User: This nanobody covers an exposed strand and the neighbouring helix of its target, a PqqD family protein from Microbacterium. These are the chains, numbered sequentially.
Target: MTHSTPVWQRSPGIGWTRDGSTAYIALPARMTPFAVIRLSDVGVAIWELIDGLRDEDEIVSEIVRVWEADEADVRPTVASFIDALATKGVVQPSDG
Starting nanobody: EVQLVESGGGLVQAGGSLRLSCVASGIIPFSDEMAWYRQPPGNERDWVATIEGEVEVYADSVKGRFTVSRDNAKNTLYLQMNSLEPEDTATYYCWDDKRKIWGQGTLVTVSS

The two are predicted to dock like this:
């Protein structure tokens, strides 16, 4: 599969637990030993597509298809979500 | 000049609830990343919670009891505080990460 943008994966060693329609991600001690991330139901949908096989365009396409959502709303939401988690070290580009 | 104004603080008994609000002066939208901090009497200002889009981050000490949220239509940031404990007594501050500005604070006192 050839990509013009990074393929995204969850960072190694990140633990998470689904809680109904939401989820919690525990941040490793190296980042902040007393913090926890909570994802909304939309956040969980995006999170589950960050699998080391999809770039941002493919994630957007799947959300649009499955949720029957407007791409104009979905694309910035996915971009902001990935950026927020990448900044926290929770997701990273997959270099193979 | 943009100012953040917190409200909703007060005196509450342990086990009680309060909802704090933070509104920006004028009609200036909040930045994408907003946070709540608190300063207990005689102590340093401690981070409480951050919201950035679909991602919320909480200090362990408030996980499950506090919920940060925002209403973009009202340009308002909220902190819902449940199961309050005396250790939650502090002045609570709103923080706009892009603009690097603090609110003036709202005092929460939790009595035992």
What does that surface offer a binder?

Expert: It offers a greasy patch with charges at its rim. The target's strand brings Ile37 and Leu39, and its helix brings Phe81, Ala84 and Leu85. Around them lie the target's Arg38, Asp83 and Lys88. The nanobody's second binding loop (CDR2) runs along the strand: binder Glu54, Glu56 and Tyr58 pair backbone to backbone with the target's Ser40, Arg38 and Val36. Binder Val55 points at Phe81 and Leu85. All structures here are models, and every effect on binding is a computed interface score, not a measurement.

User: The first mutant puts asparagine in place of Glu54 and aspartate in place of Tyr58. How does it do?

Expert: It is predicted to weaken binding greatly, so the start remains the running best. Glu54 also hydrogen-bonds to the target's Ser40 through its side chain, and Tyr58 lies against the target's Arg38. The mutant's pose is too uncertain to show what replaces those contacts. Losing the tyrosine ring may hurt, but the two edits can't be separated.

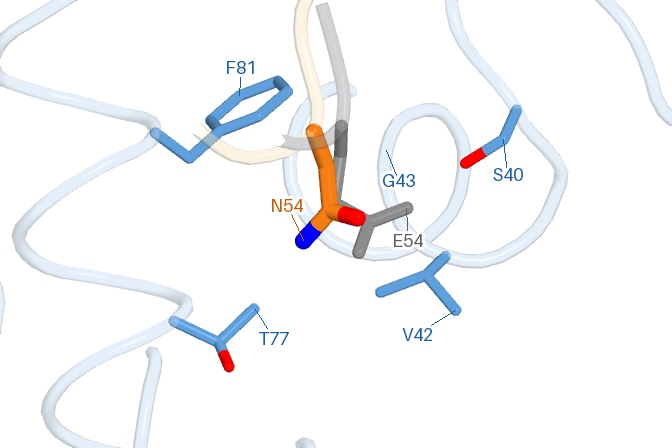
Asparagine (orange) in place of binder Glu54 (gray), with the target's Ser40, Val42, Gly43, Thr77 and Phe81 in blue. Dashes in these pictures mark polar contacts in a single prediction; the text counts only contacts that most of the models share.

User: Next, proline in place of Glu52 and phenylalanine in place of Val55, both in CDR2?

Expert: Predicted binding is far weaker, and the running best is unchanged. Glu52 forms a salt bridge with the target's Lys88 but sits near the like-charged Asp83; Val55 touches Phe81 and Leu85. Proline can't make that salt bridge and stiffens the loop, a plausible cause. With no reliable pose, the share owed to phenylalanine stays open.

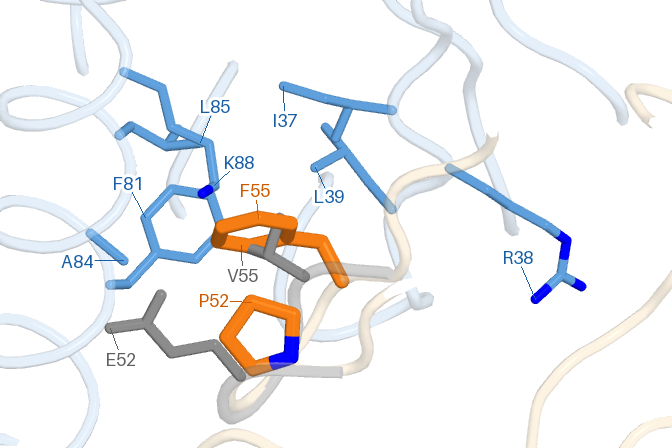
Proline in place of binder Glu52 and phenylalanine in place of Val55, near the target's Ile37, Arg38, Leu39, Phe81, Ala84, Leu85 and Lys88.

User: What about arginine in place of Tyr58, with threonine in place of its neighbour Ala59?

Expert: This mutant comes out behind in the prediction and is not kept. Tyr58 rests on the target's Arg38, while Ala59 only grazes Phe34. A second arginine could repel Arg38, since both are positive. That is an inference: the new contacts aren't modelled reliably, and threonine changed too.

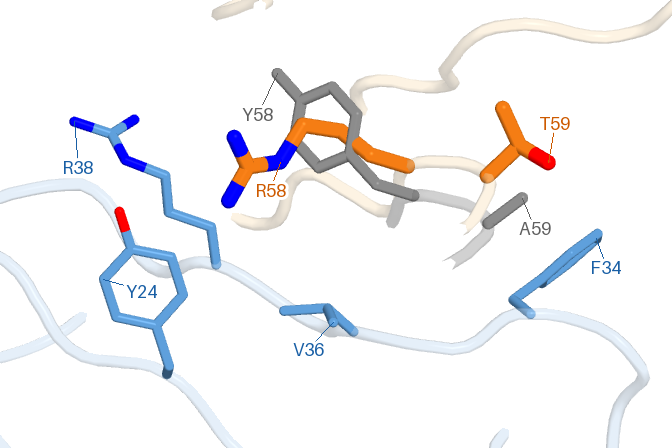
Arginine in place of binder Tyr58 and threonine in place of Ala59, with the target's Tyr24, Phe34, Val36 and Arg38.

User: And a single edit, phenylalanine in place of Glu54?

Expert: It is predicted to weaken binding, so the starting design still leads. The glutamate's side chain bonds to the target's Ser40 and lies against Val42. Phenylalanine can't keep that side-chain hydrogen bond, and its bulky ring may fit poorly here. The mutant's own pose is unclear, so neither idea can be checked.

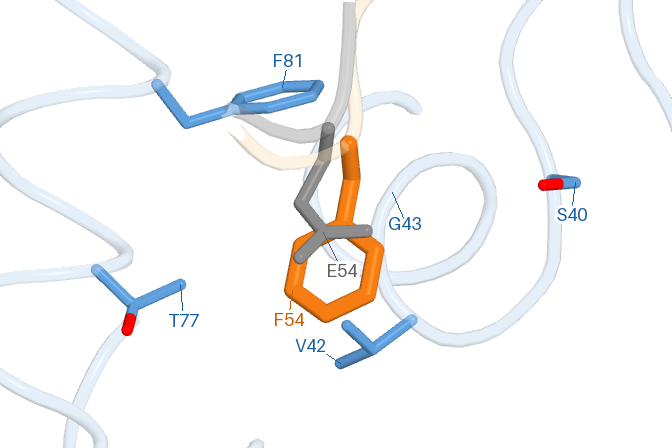
Phenylalanine in place of binder Glu54, with the target's Ser40, Val42, Gly43, Thr77 and Phe81.

User: Now glutamine in place of Glu52 and tyrosine in place of Ala59?

Expert: This pair comes out ahead in the prediction and becomes the running best. Gln52 gives up the salt bridge with the target's Lys88, but it hydrogen-bonds to Asp83 and still touches Ala84. Tyr59 now covers the target's Phe34, and the unchanged Val55 also reaches Leu39 and Ala84. Removing a negative charge beside Asp83 probably helps, though the tyrosine may deserve part of the credit.

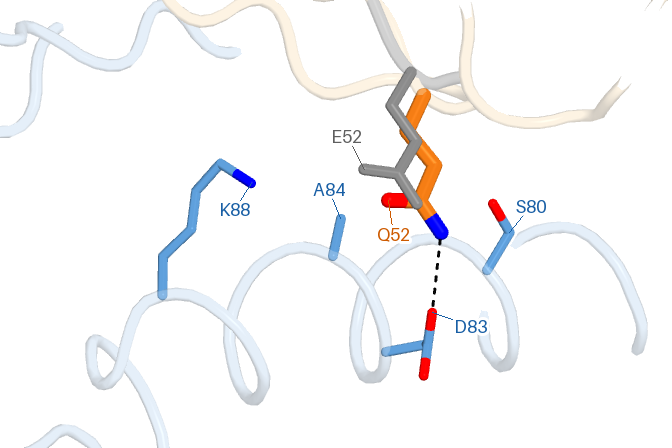
Glutamine in place of binder Glu52, with the target's Ser80, Asp83, Ala84 and Lys88.

User: From there, isoleucine in place of Val55 and alanine in place of Tyr59?

Expert: Predicted binding is about level, so this mutant isn't carried forward. Ile55 keeps the target's Phe81 and Leu85 but loses Leu39 and Ala84, and Ala59 has only slight contact with Phe34 and Ala35. Elsewhere, binder Asp32 loses a hydrogen bond to Ser80, and Gln52 swaps Asp83 for Lys88. Those losses suggest a drop that the prediction doesn't show; the contacts don't explain why.

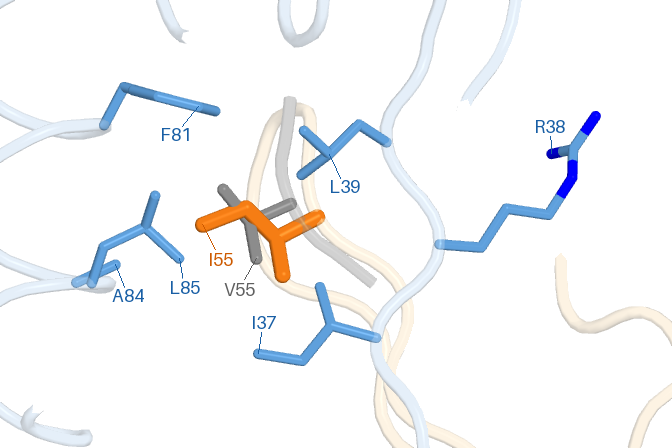
Isoleucine in place of binder Val55, with the target's Ile37, Arg38, Leu39, Phe81, Ala84 and Leu85.

User: Suppose Tyr59 becomes alanine again, this time with isoleucine in place of Glu56?

Expert: This one is predicted to weaken binding severely, and the running best stands. Glu56 forms a salt bridge with the target's Arg38 as well as a backbone pairing. Isoleucine has no charge to offer that arginine, which likely matters. Alanine at 59 came out level in the previous mutant, so suspicion falls on position 56, but the pose is unreliable and the edits came together.

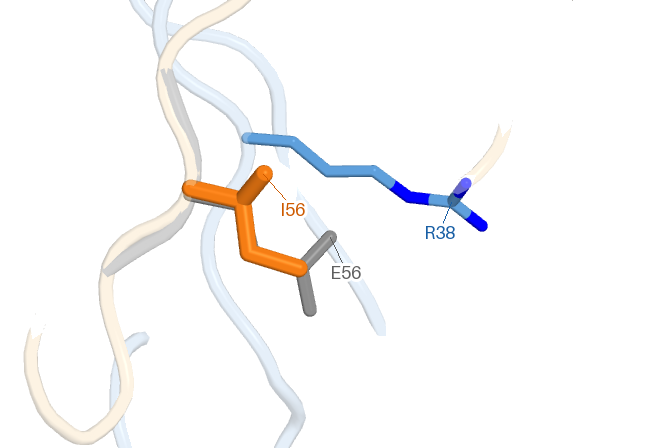
Isoleucine in place of binder Glu56, with the target's Arg38.

User: Phenylalanine in place of Val55 appeared earlier beside proline. What does it do alone, on the running best?

Expert: It is predicted to strengthen binding, and it becomes the running best. Phe55 keeps all of valine's contacts, with the target's Leu39, Phe81, Ala84 and Leu85, and adds Ile37 and Lys88. Hydrogen bonds from binder Asp32 to Ser80 and from Gln52 to Asp83 disappear, while Glu54 gains a backbone hydrogen bond to Ser40. The larger greasy side chain probably fills the patch better, outweighing the losses.

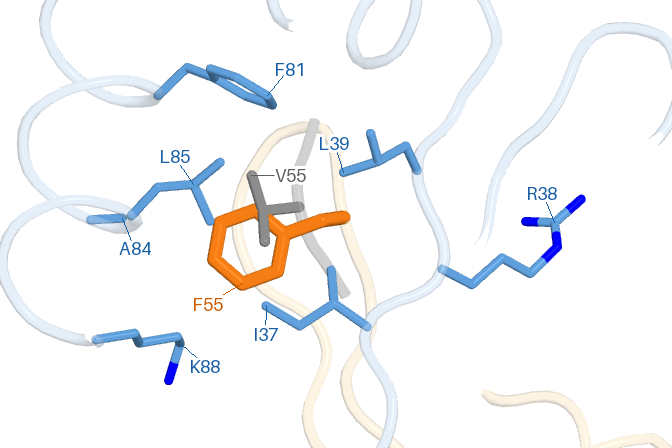
Phenylalanine in place of binder Val55, with the target's Ile37, Arg38, Leu39, Phe81, Ala84, Leu85 and Lys88.

User: Then glutamate in place of Phe55, together with proline in place of Ser31 in the first binding loop (CDR1)?

Expert: Predicted binding is much weaker, and Phe55 stays. Ser31 has no steady contact with the target, whereas Phe55 sits amid its greasy residues. A charged glutamate is probably costly there, even with the target's Lys88 nearby. No trustworthy pose shows the new contacts, and proline's contribution is unknown.

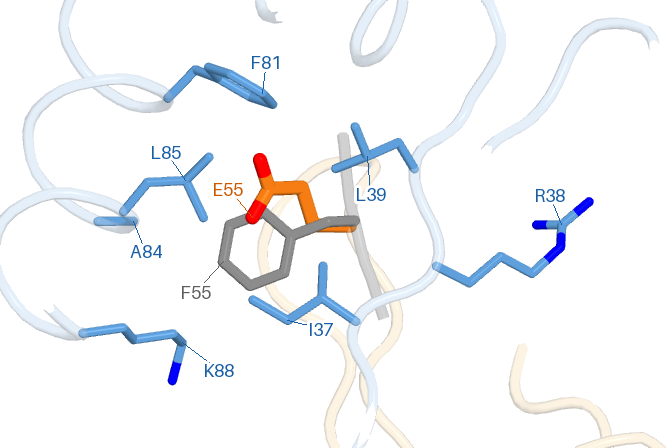
Glutamate in place of binder Phe55, laid onto the earlier design's pose, with the target's Ile37, Arg38, Leu39, Phe81, Ala84, Leu85 and Lys88.

User: What if Ser31 becomes phenylalanine and Glu54 becomes leucine?

Expert: That mutant comes out ahead in the prediction and is the new running best. Phe31 touches the target's Thr77, Ser80 and Phe81, where serine reached nothing. Leu54 loses the side-chain hydrogen bond to Ser40 but keeps both backbone ones; it still meets Val42, Thr77 and Phe81, and adds Gly43. Extra greasy contact along the helix is the likely gain, shared between the edits in unknown proportion.

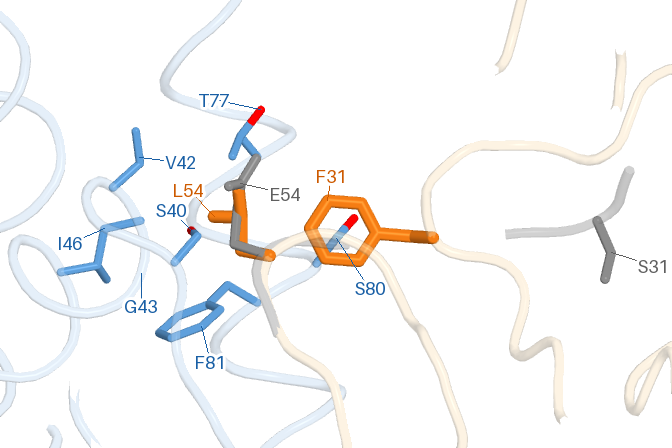
Leucine in place of binder Glu54 and phenylalanine in place of Ser31, with the target's Ser40, Val42, Gly43, Ile46, Thr77, Ser80 and Phe81.

User: And lysine in place of Phe31, with aspartate in place of Val57?

Expert: A large predicted loss of binding follows, and neither edit is kept. Phe31 would give up its ring against the helix. Val57 lies between the target's Ile37 and Lys88; aspartate might attract the lysine, but it would also set a charge beside the isoleucine, which may cost more. The pose isn't dependable, so the blame can't be divided.

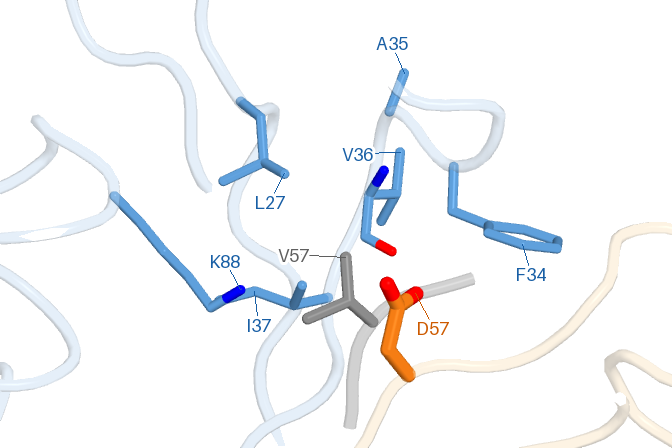
Aspartate in place of binder Val57, with the target's Leu27, Phe34, Ala35, Val36, Ile37 and Lys88.

User: Position 56 again, alone this time: phenylalanine in place of Glu56?

Expert: The prediction puts this mutant far behind, so Glu56 remains. Here the new contacts are visible. Phe56 keeps the backbone pairing with the target's Arg38 and lies against Arg38 and Ser40, but the salt bridge is gone. Added contact doesn't seem to make up for the lost charge pairing.

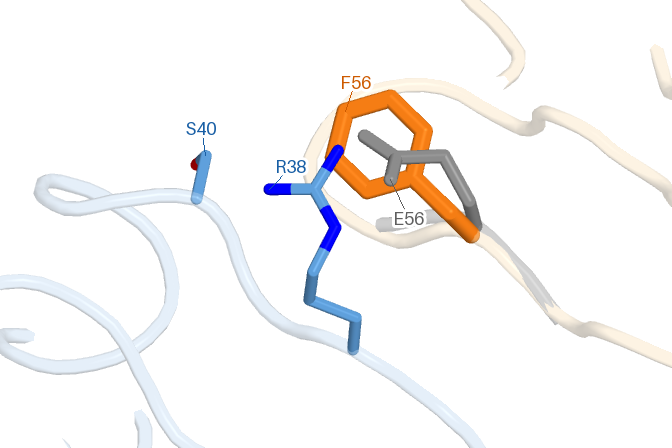
Phenylalanine in place of binder Glu56, with the target's Arg38 and Ser40.

User: How about tyrosine in place of Phe55, which adds just a hydroxyl group?

Expert: Even so, it is predicted to weaken binding greatly, and the running best holds. Tyr55 still touches the target's Ile37, Leu39, Phe81, Ala84 and Lys88 but loses Leu85, and binder Phe31 loses Phe81. A polar hydroxyl is probably unwelcome in so greasy a spot, though these few lost contacts hardly account for so large a drop.

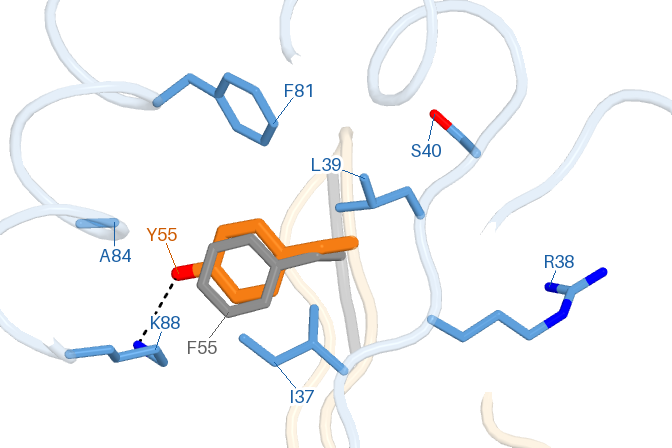
Tyrosine in place of binder Phe55, with the target's Ile37, Arg38, Leu39, Ser40, Phe81, Ala84 and Lys88.

User: Now serine back in place of Phe31, plus histidine in place of Tyr59?

Expert: Predicted binding is weaker, so both aromatics stay. Ser31 again has no steady contact, giving up the target's Thr77, Ser80 and Phe81. Tyr59, which in the running best rests on Pro33, becomes a histidine that only brushes Pro33, Phe34 and Ala35. Lost contact at both sites fits the result, without showing which matters more.

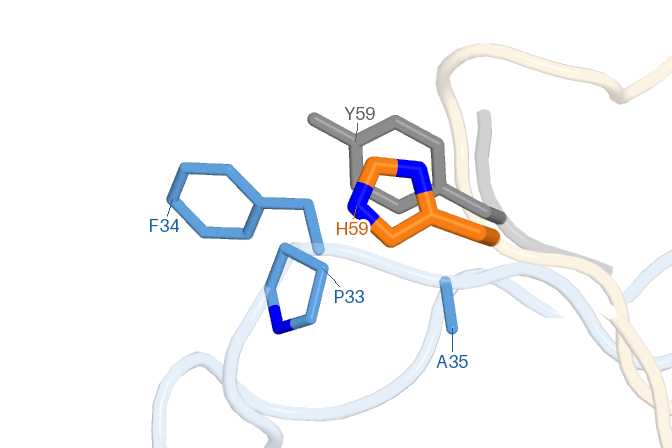
Histidine in place of binder Tyr59, with the target's Pro33, Phe34 and Ala35.

User: Keep that histidine at 59, but leave Phe31 alone and put aspartate in place of Tyr58?

Expert: This mutant comes out far behind in the prediction and is set aside. Asp58 loses the backbone pairing with the target's Val36 and has only slight contact with it and Ala35; His59 has no steady contact at all. Loss of the strand pairing is a likely cause, though histidine may add to the damage.

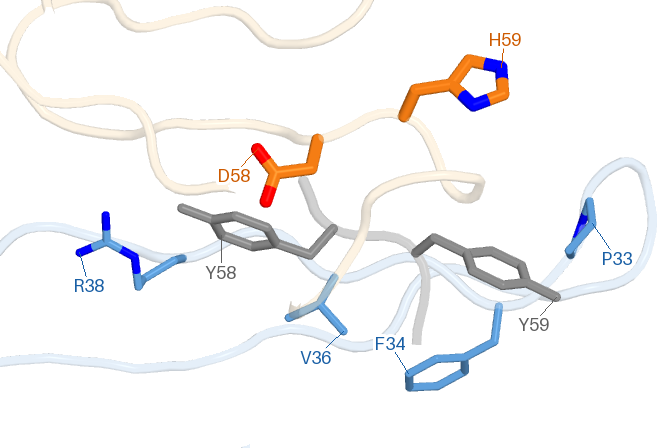
Aspartate in place of binder Tyr58 and histidine in place of Tyr59, with the target's Pro33, Phe34, Val36 and Arg38.

User: And isoleucine in place of Phe55, with alanine in place of Tyr59?

Expert: Predicted binding is essentially unchanged, and the running best is retained. Ile55 keeps the target's Leu39, Phe81 and Leu85 but drops Ile37, Ala84 and Lys88. Ala59 barely meets Phe34 and Ala35, Phe31 trades Phe81 for Pro76, and Leu54 loses both backbone hydrogen bonds to Ser40. The contacts don't explain how the mutant stays level.

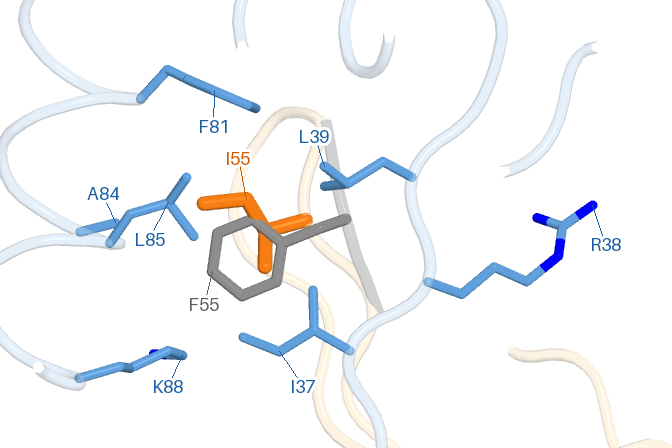
Isoleucine in place of binder Phe55, with the target's Ile37, Arg38, Leu39, Phe81, Ala84, Leu85 and Lys88.

User: Which design leads at the end?

Expert: The one carrying Phe31, Gln52, Leu54, Phe55 and Tyr59. It is predicted to bind far more strongly than the start, with a confidently modelled interface.
Final nanobody: EVQLVESGGGLVQAGGSLRLSCVASGIIPFFDEMAWYRQPPGNERDWVATIQGLFEVYYDSVKGRFTVSRDNAKNTLYLQMNSLEPEDTATYYCWDDKRKIWGQGTLVTVSS

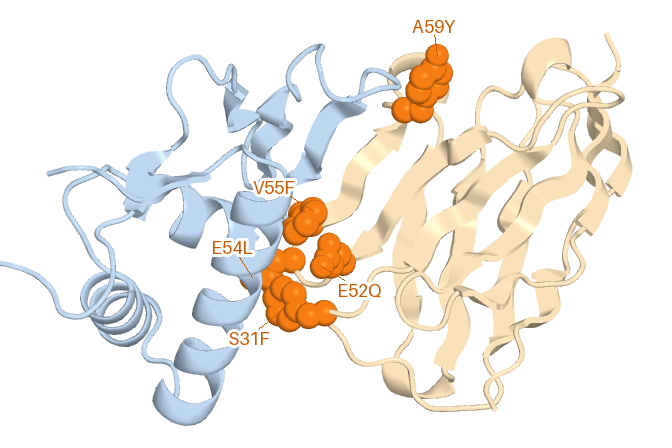
The whole complex, target pale blue and nanobody pale orange, with the side chains that differ from the start as orange spheres.

User: So what does this target want from a binder?

Expert: The predictions favor a greasy centre, one well-placed negative charge and an intact strand pairing. At 55, facing the target's Ile37, Leu39, Phe81, Ala84 and Leu85, phenylalanine beats valine in a clean comparison, and tyrosine does far worse. Isoleucine holds level, though only tested with alanine at 59. Glutamate there is best avoided, with some doubt because proline came with it.

At 56, keep glutamate for the target's Arg38: phenylalanine alone is heavily penalized, and isoleucine fares badly in company. At 58, tyrosine is the safe choice, since every mutant replacing it falls behind, always with a second edit. Val57 also looks worth keeping, on the evidence of one paired mutant.

Along the helix, phenylalanine at 31 and leucine at 54 are favored together. Greasiness alone isn't enough at 54, because phenylalanine fell behind there in the starting design. At 52, glutamine suits the neighbourhood of Asp83 and Lys88, while proline is a risk; both verdicts come from paired edits. Position 59 is the least settled: tyrosine arrived with a gain, alanine twice held level beside changes at 55, and histidine appeared only in mutants that lost ground.